Q: The target is a Zn-ribbon domain-containing OB-fold protein from Haloarchaeobius, and the binder is a 63-residue minibinder. How does the starting design sit on it?
Target sequence: MSRASAHPGYDDFLDAIDADAGYYLHCQSGHGVVPPARRCPVCGDVELEKRQLPETGVLEDVTTIHVAPTAFEGAAPYHVGLARFGSVTVTGRVRGLDDAETATGTDVVPSAEPAASGDARLLVLRPTE
Starting design: NFAMNAEEREFLMGIMRIFRELREEGKEEEAEEMAEYYARKAEEKYSEYMALNVKIAFLLIFN

Predicted structure:
């Protein structure tokens, strides 16, 4: 599998999130695809249909990285997690948590936000309250 | 329903903890190699969807 520095559909997905038009793709065999790809990564189907990503998801897992990127103060600690948005799971950076140890079960919304140190954008999951 | 099940989540979270350790040790080049390795393992064991999420996890931890 060829790897560029970013997944090809990731920027398109982040653009849609910025436009309040977040979506995932759905293949004829019933697999959900997020971030979007040209074909289903499970079965190879190229006939993919857009489905609206639910406006909120639920955090199911979180891990915390306690060491800042070497060059950048204020980047640590940070969190990465898995959230269920209806019938798909989204992997994202988690920001705005009061307490990472009680984060599971928290309702989150997606946003496209810059990485701490680069020009790249990341999918960020933030608590609704 | 295509959400990751508990086994798939545990697999990916385990890989994220490996990336966290490598990040904390400053071993980004090694982590990139491990991301390729674990993406292949995720594909073999589960799906290309899981392999994709391994690569996204690497991006999220190292950026």
């Amino acid at each position: 599998m060829s790897r560029a520095s970013a997944h090809p559909g990731y920027d398109d997905f982040l653009d849609a999130i910025d436009a309040d038009a977040g979506y995932y793709l759905h293949c004829q065999s019933g697999h959900g695809v997020v971030p979007p790809a040209r074909r289903c990564p499970v079965c190879g189907d190229v006939e993919l249909e857009k489905r609206q990503l639910p406006e909120t998801g639920v955090l199911e897992d979180v891990t915390t990285i306690h060491v800042a990127p070497t060059a950048f103060e204020g980047a640590a600690p940070y969190h990465v997690g898995l959230a269920r948005f209806g019938s798909v799971t989204v992997t994202g950076r988690v920001r705005g948590l009061d307490d990472a140890e009680t984060a599971t079960g928290t309702d989150v919304v997606p946003s496209a936000e810059p990485a701490a140190s680069g020009d790249a954008r990341l999918l960020v999951l933030r608590p609704t309250e | 329903n295509f959400a990751m099940n508990a086994e798939e989540r545990e697999f990916l979270m385990g890989i994220m903890r490996i990336f966290r350790e490598l990040r904390e040790e400053g071993k980004e080049e090694e982590a990139e190699e491990m991301a390729e390795y674990y993406a292949r393992k995720a594909e073999e064991k589960y799906s290309e969807y899981m392999a994709l999420n391994v690569k996204i996890a690497f991006l999220l931890i190292f950026n």

A: Everything here, poses and rankings alike, is computed from a model's view of the interface; nothing has been measured. In the modelled pose, the binder's N-terminal loop lies along the target's G30–H31 and S87–T89. Helix 1 carries R9 to the target's acidic E60 and D61, then runs past L82, T63 and I65. Helix 3 covers P35 and T91 and ends with L60 and I61 on a greasy patch around V80 and L122. This is the first baseline.

Q: Start in the N-terminal loop, with F2Y + M4Q. F2 packs against the target's G30 and H31, while M4 packs on T89 and bonds to it through its backbone. What happens?

A: This design is expected to be a far weaker binder, so the baseline stays. Neither Y2 nor Q4 keeps a steady contact with the target, and neighbouring A3 loses its hold on R84, S87 and V88. Swapping greasy M4 for polar Q may loosen the loop, but the two mutations are not separated.

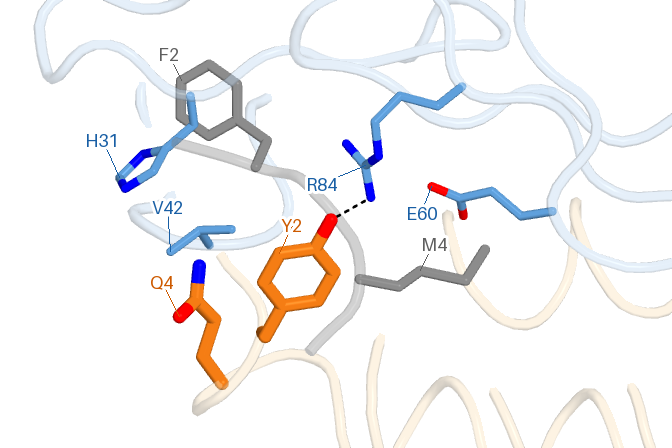
F2Y + M4Q near the target's H31, V42, E60 and R84, with the old side chains in gray, the new ones in orange, the target's residues in blue and the old binder laid onto the new pose. Dashes in these pictures mark polar contacts in a single prediction; the text follows the consensus of the predictions, so the two can differ.

Q: What about F2N + R17S? F2 still sits on G30 and H31, and R17, on helix 1, only grazes the target's T63.

A: Little change is expected, and the baseline is kept. N2 hydrogen-bonds to the target's T89 and pairs backbone to backbone with S87, while S17 has no steady contact. A small polar residue can plausibly trade the aromatic packing for hydrogen bonds here.

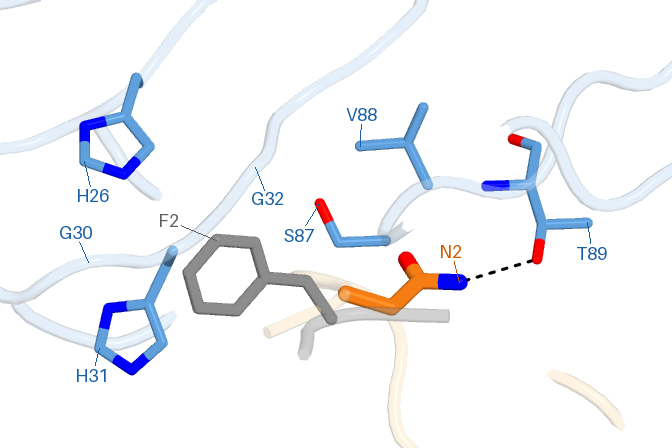
F2N beside the target's G30, H31, G32, S87 and T89.

Q: Next, L12K + E24Y, both on helix 1. L12 packs on the target's L82; E24 hydrogen-bonds to the backbone of H66 and packs on V67.

A: The prediction is roughly level with the baseline, which stays. The pose shifts: K12 now hydrogen-bonds to the target's T91, and Y24 spreads over H66, V67 and A68. An aromatic ring offers broad packing, which may make up for the lost hydrogen bond at 24. A3, meanwhile, gives up its contacts with R84, S87 and V88.

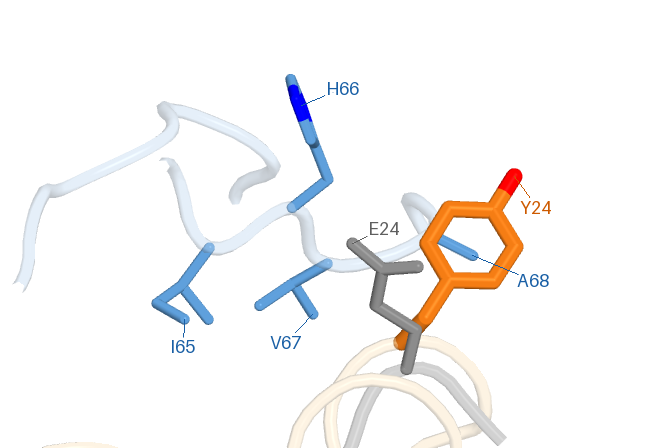
E24Y beside the target's I65, H66, V67 and A68.

Q: And R20Q + K55V? R20, on helix 1, hydrogen-bonds to the target's T63 and packs on I65. K55, on helix 3, has no steady contact.

A: This pair is expected to hurt badly, so it is not carried forward. Yet Q20 keeps both of those contacts and adds a hydrogen bond to the backbone of T64, and V55 merely brushes the target's A4. The contacts don't explain the drop; losing arginine's positive charge is one possibility.

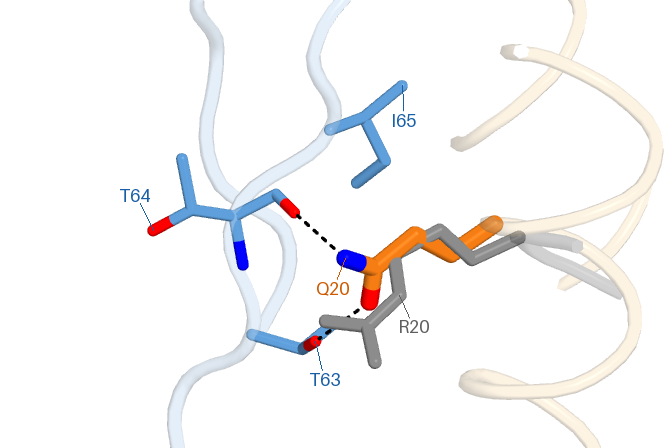
R20Q beside the target's T63, T64 and I65.

Q: Staying on helix 3, consider K55Y + I61V. K55 is free of the target, while I61 packs on I65 and V80 and bonds to Y78 through its backbone.

A: The model expects a weaker binder, and the baseline holds. V61 keeps the backbone bond to the target's Y78 but loses its packing on I65 and V80, as might follow from a smaller side chain. Y55 gains packing on A4, which evidently doesn't compensate.

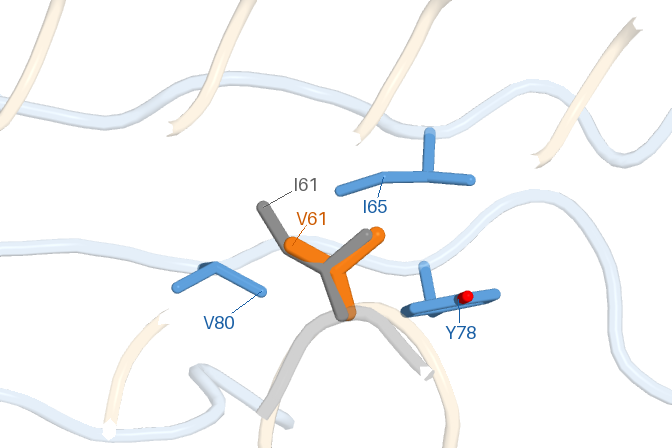
I61V beside the target's I65, Y78 and V80.

Q: Does more grease in the loop work, as in F2L + A3L? F2 packs on G30 and H31; A3 packs on R84 and V88 and pairs backbone to backbone with S87.

A: It is expected to hurt, so both are dropped. L2 moves to the target's G32 and pairs with the backbone of S87, while L3 keeps all of A3's contacts and adds packing on S87. With so much retained, the contacts give no clear reason.

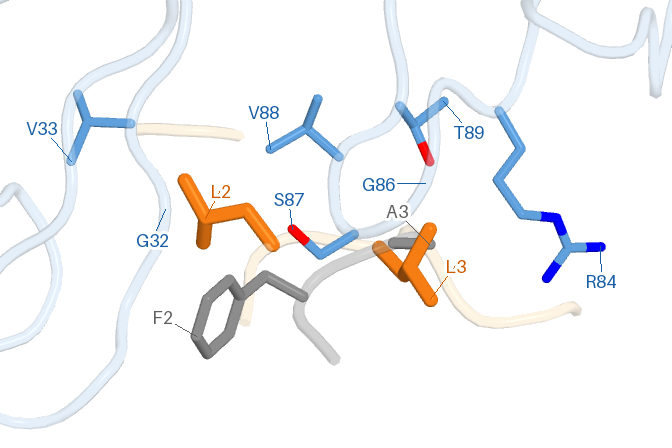
F2L + A3L beside the target's G32, R84, S87 and V88.

Q: Then R17N + Y49F. R17 only grazes T63, but Y49, on helix 3, packs on the target's P41 and hydrogen-bonds to the backbone of T89.

A: A weaker binder is predicted, and the baseline is unchanged. F49 packs on the target's V34 and P41 but cannot replace the side-chain hydrogen bond, a likely cost. N17 does gain a hydrogen bond to T63, without rescuing the pair.

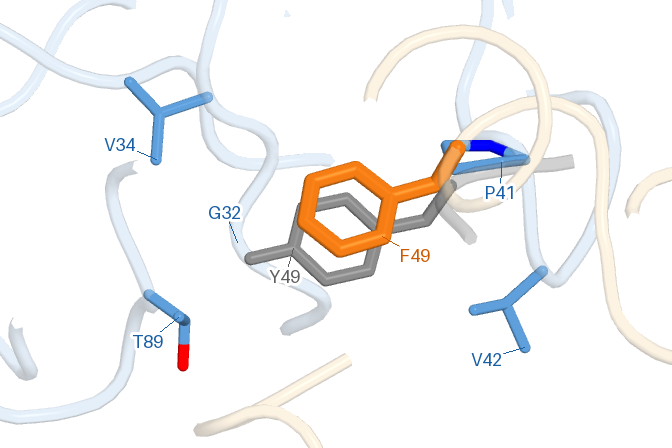
Y49F beside the target's V34, P41, V42 and T89.

Q: Would histidine do better at position 4, in F2Y + M4H? The old residues are the same F2, on G30 and H31, and M4, on T89.

A: No: this too is expected to be a far weaker binder, and the baseline remains. Y2 makes only fleeting contacts around the target's V34 and T89, and H4 packs on V42 instead of T89. A3 again loses R84, S87 and V88. Polar residues at 4 have now done badly twice, though each time alongside F2Y.

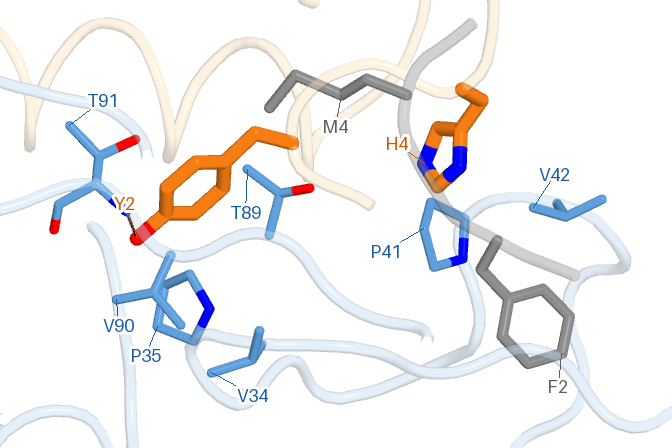
F2Y + M4H near the target's V34, V42, T89 and T91, with the old binder laid onto the new pose.

Q: Back on helix 1, try E24M, joined by E43M on helix 2. E24 hydrogen-bonds to the backbone of H66 and packs on V67; E43 touches nothing steadily.

A: The pair is expected to hurt, so E24 and E43 stay. M24 packs on the target's H66 but lets go of V67, and its side chain cannot hydrogen-bond as glutamate's does, which may be the cost. M43 remains without target contact.

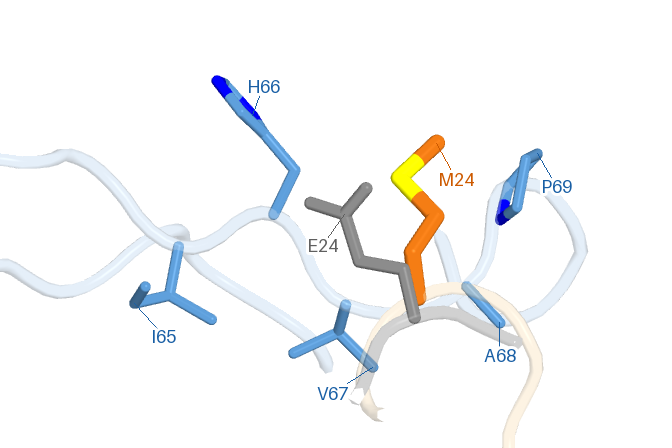
E24M beside the target's I65, H66, V67 and A68.

Q: N1S + Y49Q? N1 lightly touches G86 and S87, and Y49 packs on P41 with a hydrogen bond to the backbone of T89.

A: This design is expected to be a stronger binder and becomes the new baseline. Q49 still packs on the target's P41 and now hydrogen-bonds to the backbone of V34, while S1 has no steady contact. A polar side chain at 49 seems to suit this spot, in keeping with the poor showing of Y49F, though the effect of N1S is not isolated.

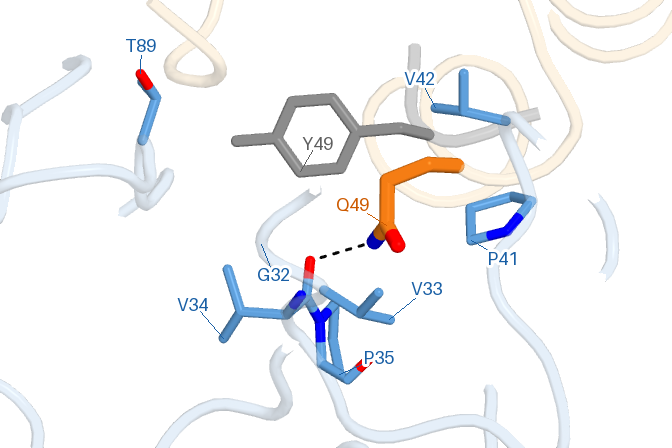
Y49Q beside the target's V33, V34, P41 and T89.

Q: From that baseline, take I56L + L60N on helix 3. I56 packs on the target's Y10 and P35. L60 packs on V80, T91, G92, R93 and L122, with a backbone bond to R93.

A: A weaker binder is predicted, so neither mutation is kept. L56 holds the same contacts as I56. N60 keeps the backbone bond and adds a side-chain hydrogen bond to the backbone of R93, but packs only on V80 and G92. Giving up greasy surface is the likelier cost.

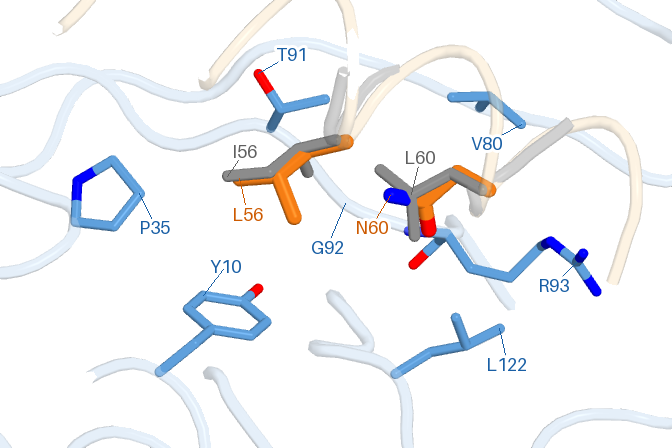
L60N + I56L beside the target's Y10, V80, T91, R93 and L122.

Q: How does A3Y + R23Y fare? A3 packs on R84 and V88 and pairs with the backbone of S87; R23, on helix 1, packs on I65 and V67 and hydrogen-bonds to Y78.

A: It is expected to hurt, and the baseline stands. Y3 keeps A3's contacts and adds packing on the target's S87. Y23 packs on I65 and Y78 but loses V67 and the hydrogen bond, a possible reason, although the two mutations are not tested apart.

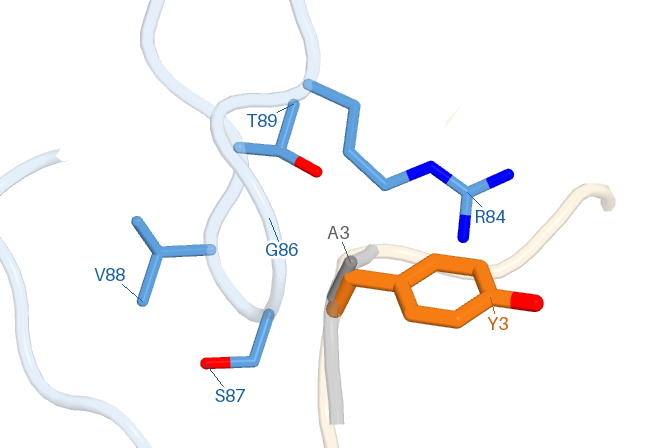
A3Y beside the target's R84, S87, V88 and T89.

Q: Now F2N returns with L52D. F2 packs on G30 and H31; L52, on helix 3, packs on the target's H7 and P35.

A: The two designs are predicted to be about equal, so the baseline stays. N2 packs on the target's H31 and hydrogen-bonds to the backbone of G32. D52 only skims H7 and P35, and R9 loses its salt bridge to D61. The new polar contact at 2 may offset those losses.

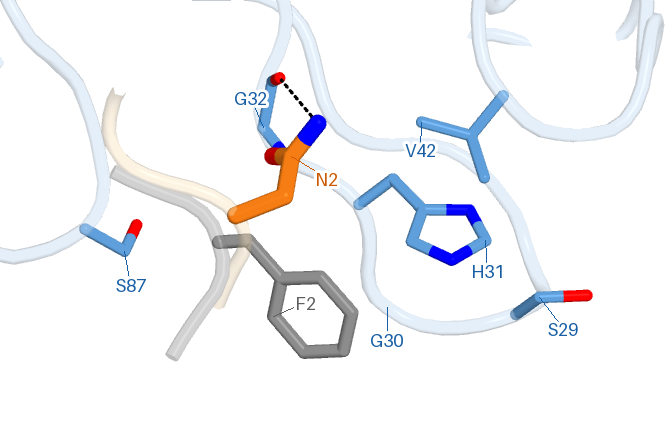
F2N beside the target's G30, H31, G32 and S87.

Q: What if acids go at the end of helix 3, with L59E + L60D? L59 packs on the target's L122, and L60 covers V80, T91, G92, R93 and L122.

A: The prediction is a far weaker binder; both leucines stay. The model finds no placement it trusts, so there are no new contacts to read. Negative charge set against a greasy patch is a plausible reason.

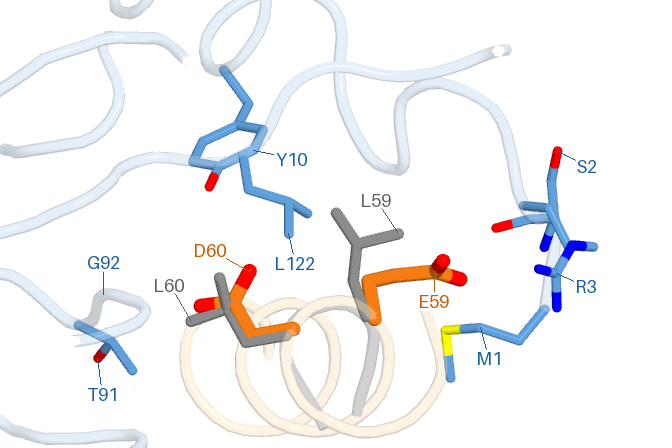
L60D + L59E near the target's R3, T91, G92 and L122, with the variant laid onto the earlier design's pose.

Q: And R9W + N63E? R9 packs on E60 and L82 and forms salt bridges with E60 and D61; N63, at the C-terminus, pairs backbone to backbone with the target's A116.

A: This is expected to hurt severely, and the baseline is kept. The binder's position becomes uncertain, leaving the new contacts unknown. Tryptophan has no positive charge to offer the target's two acids, which may matter most, but N63E could contribute.

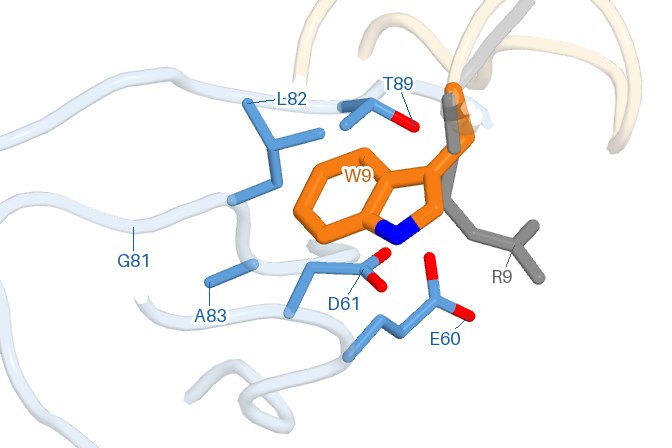
R9W near the target's E60, D61 and L82, with the variant laid onto the earlier design's pose.

Q: Could a positive charge work at 60, in L60K + F62M? L60 packs across V80, T91, G92, R93 and L122, while F62 has no steady target contact.

A: Again a far weaker binder is predicted, so L60 and F62 remain. No reliable pose emerges. Lysine would bring charge to a greasy patch and sit near the target's own positive R93, a likely mismatch.

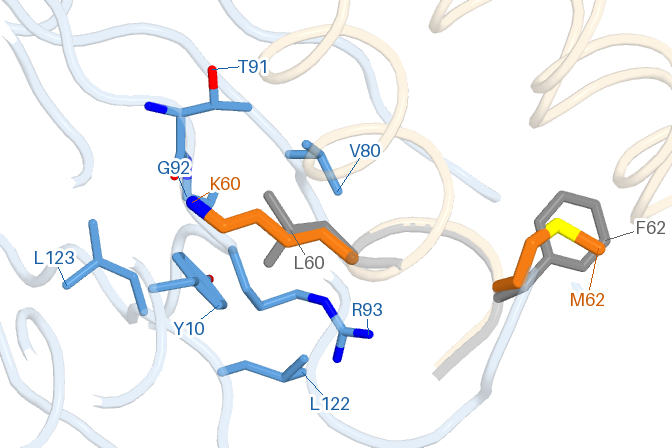
L60K + F62M near the target's V80, T91, R93 and L122, with the variant laid onto the earlier design's pose.

Q: F2N + F11W, then. F2 packs on G30 and H31, and F11, on helix 1, has no steady contact with the target.

A: This one is expected to help, and it replaces the baseline. N2 packs on the target's H31, G32 and V42, hydrogen-bonds to the backbone of G32 and pairs with the backbone of S87. W11 still touches nothing steadily. N2's polar contacts may contribute, but F2N only matched the baseline in two other pairings, so the gain can't be assigned to it alone.

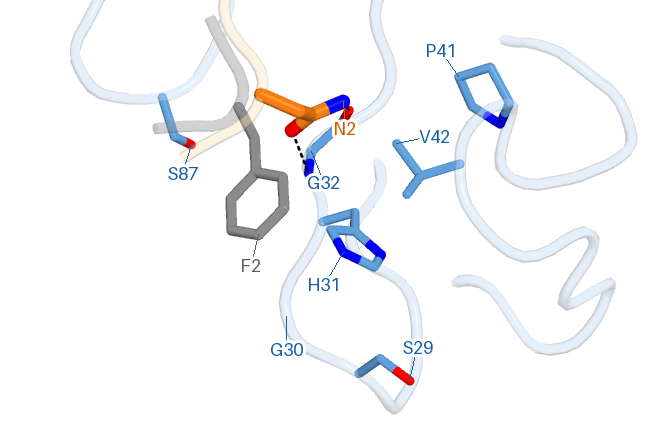
F2N beside the target's H31, G32, V42 and S87.

Q: Which design stands as the overall best?

A: The one just reached, carrying N1S, F2N, F11W and Y49Q. It is expected to be a far stronger binder than the starting design.
Best design: SNAMNAEEREWLMGIMRIFRELREEGKEEEAEEMAEYYARKAEEKYSEQMALNVKIAFLLIFN

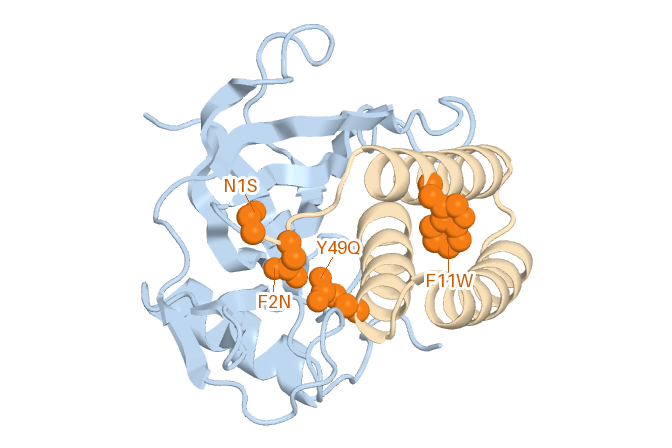
The whole complex, with the target in pale blue, the binder in pale orange and the side chains that differ from the start as orange spheres.

Q: So what does this target want from a binder?

A: The predictions favor a greasy end to helix 3. L60 should stay large and nonpolar: N, D and K all do worse there, each with a partner mutation. I61 probably needs its full size against the target's I65 and V80.

On helix 1, they favor a positive R9 facing the target's E60 and D61, and keeping R20 and R23, though the case for those two is less clear. Position 24 seems to accept glutamate or tyrosine, but not methionine. L12 and L52 look more tolerant, since a charged residue at either, in company, roughly breaks even.

At 49, the predictions favor a polar side chain that packs on the target's P41 and reaches a nearby backbone; glutamine looks best and phenylalanine poor. In the N-terminal loop, they favor asparagine at 2 over tyrosine or leucine, a small residue at 3 and methionine at 4. Because nearly every lesson comes from paired mutations, each is a lead to test singly.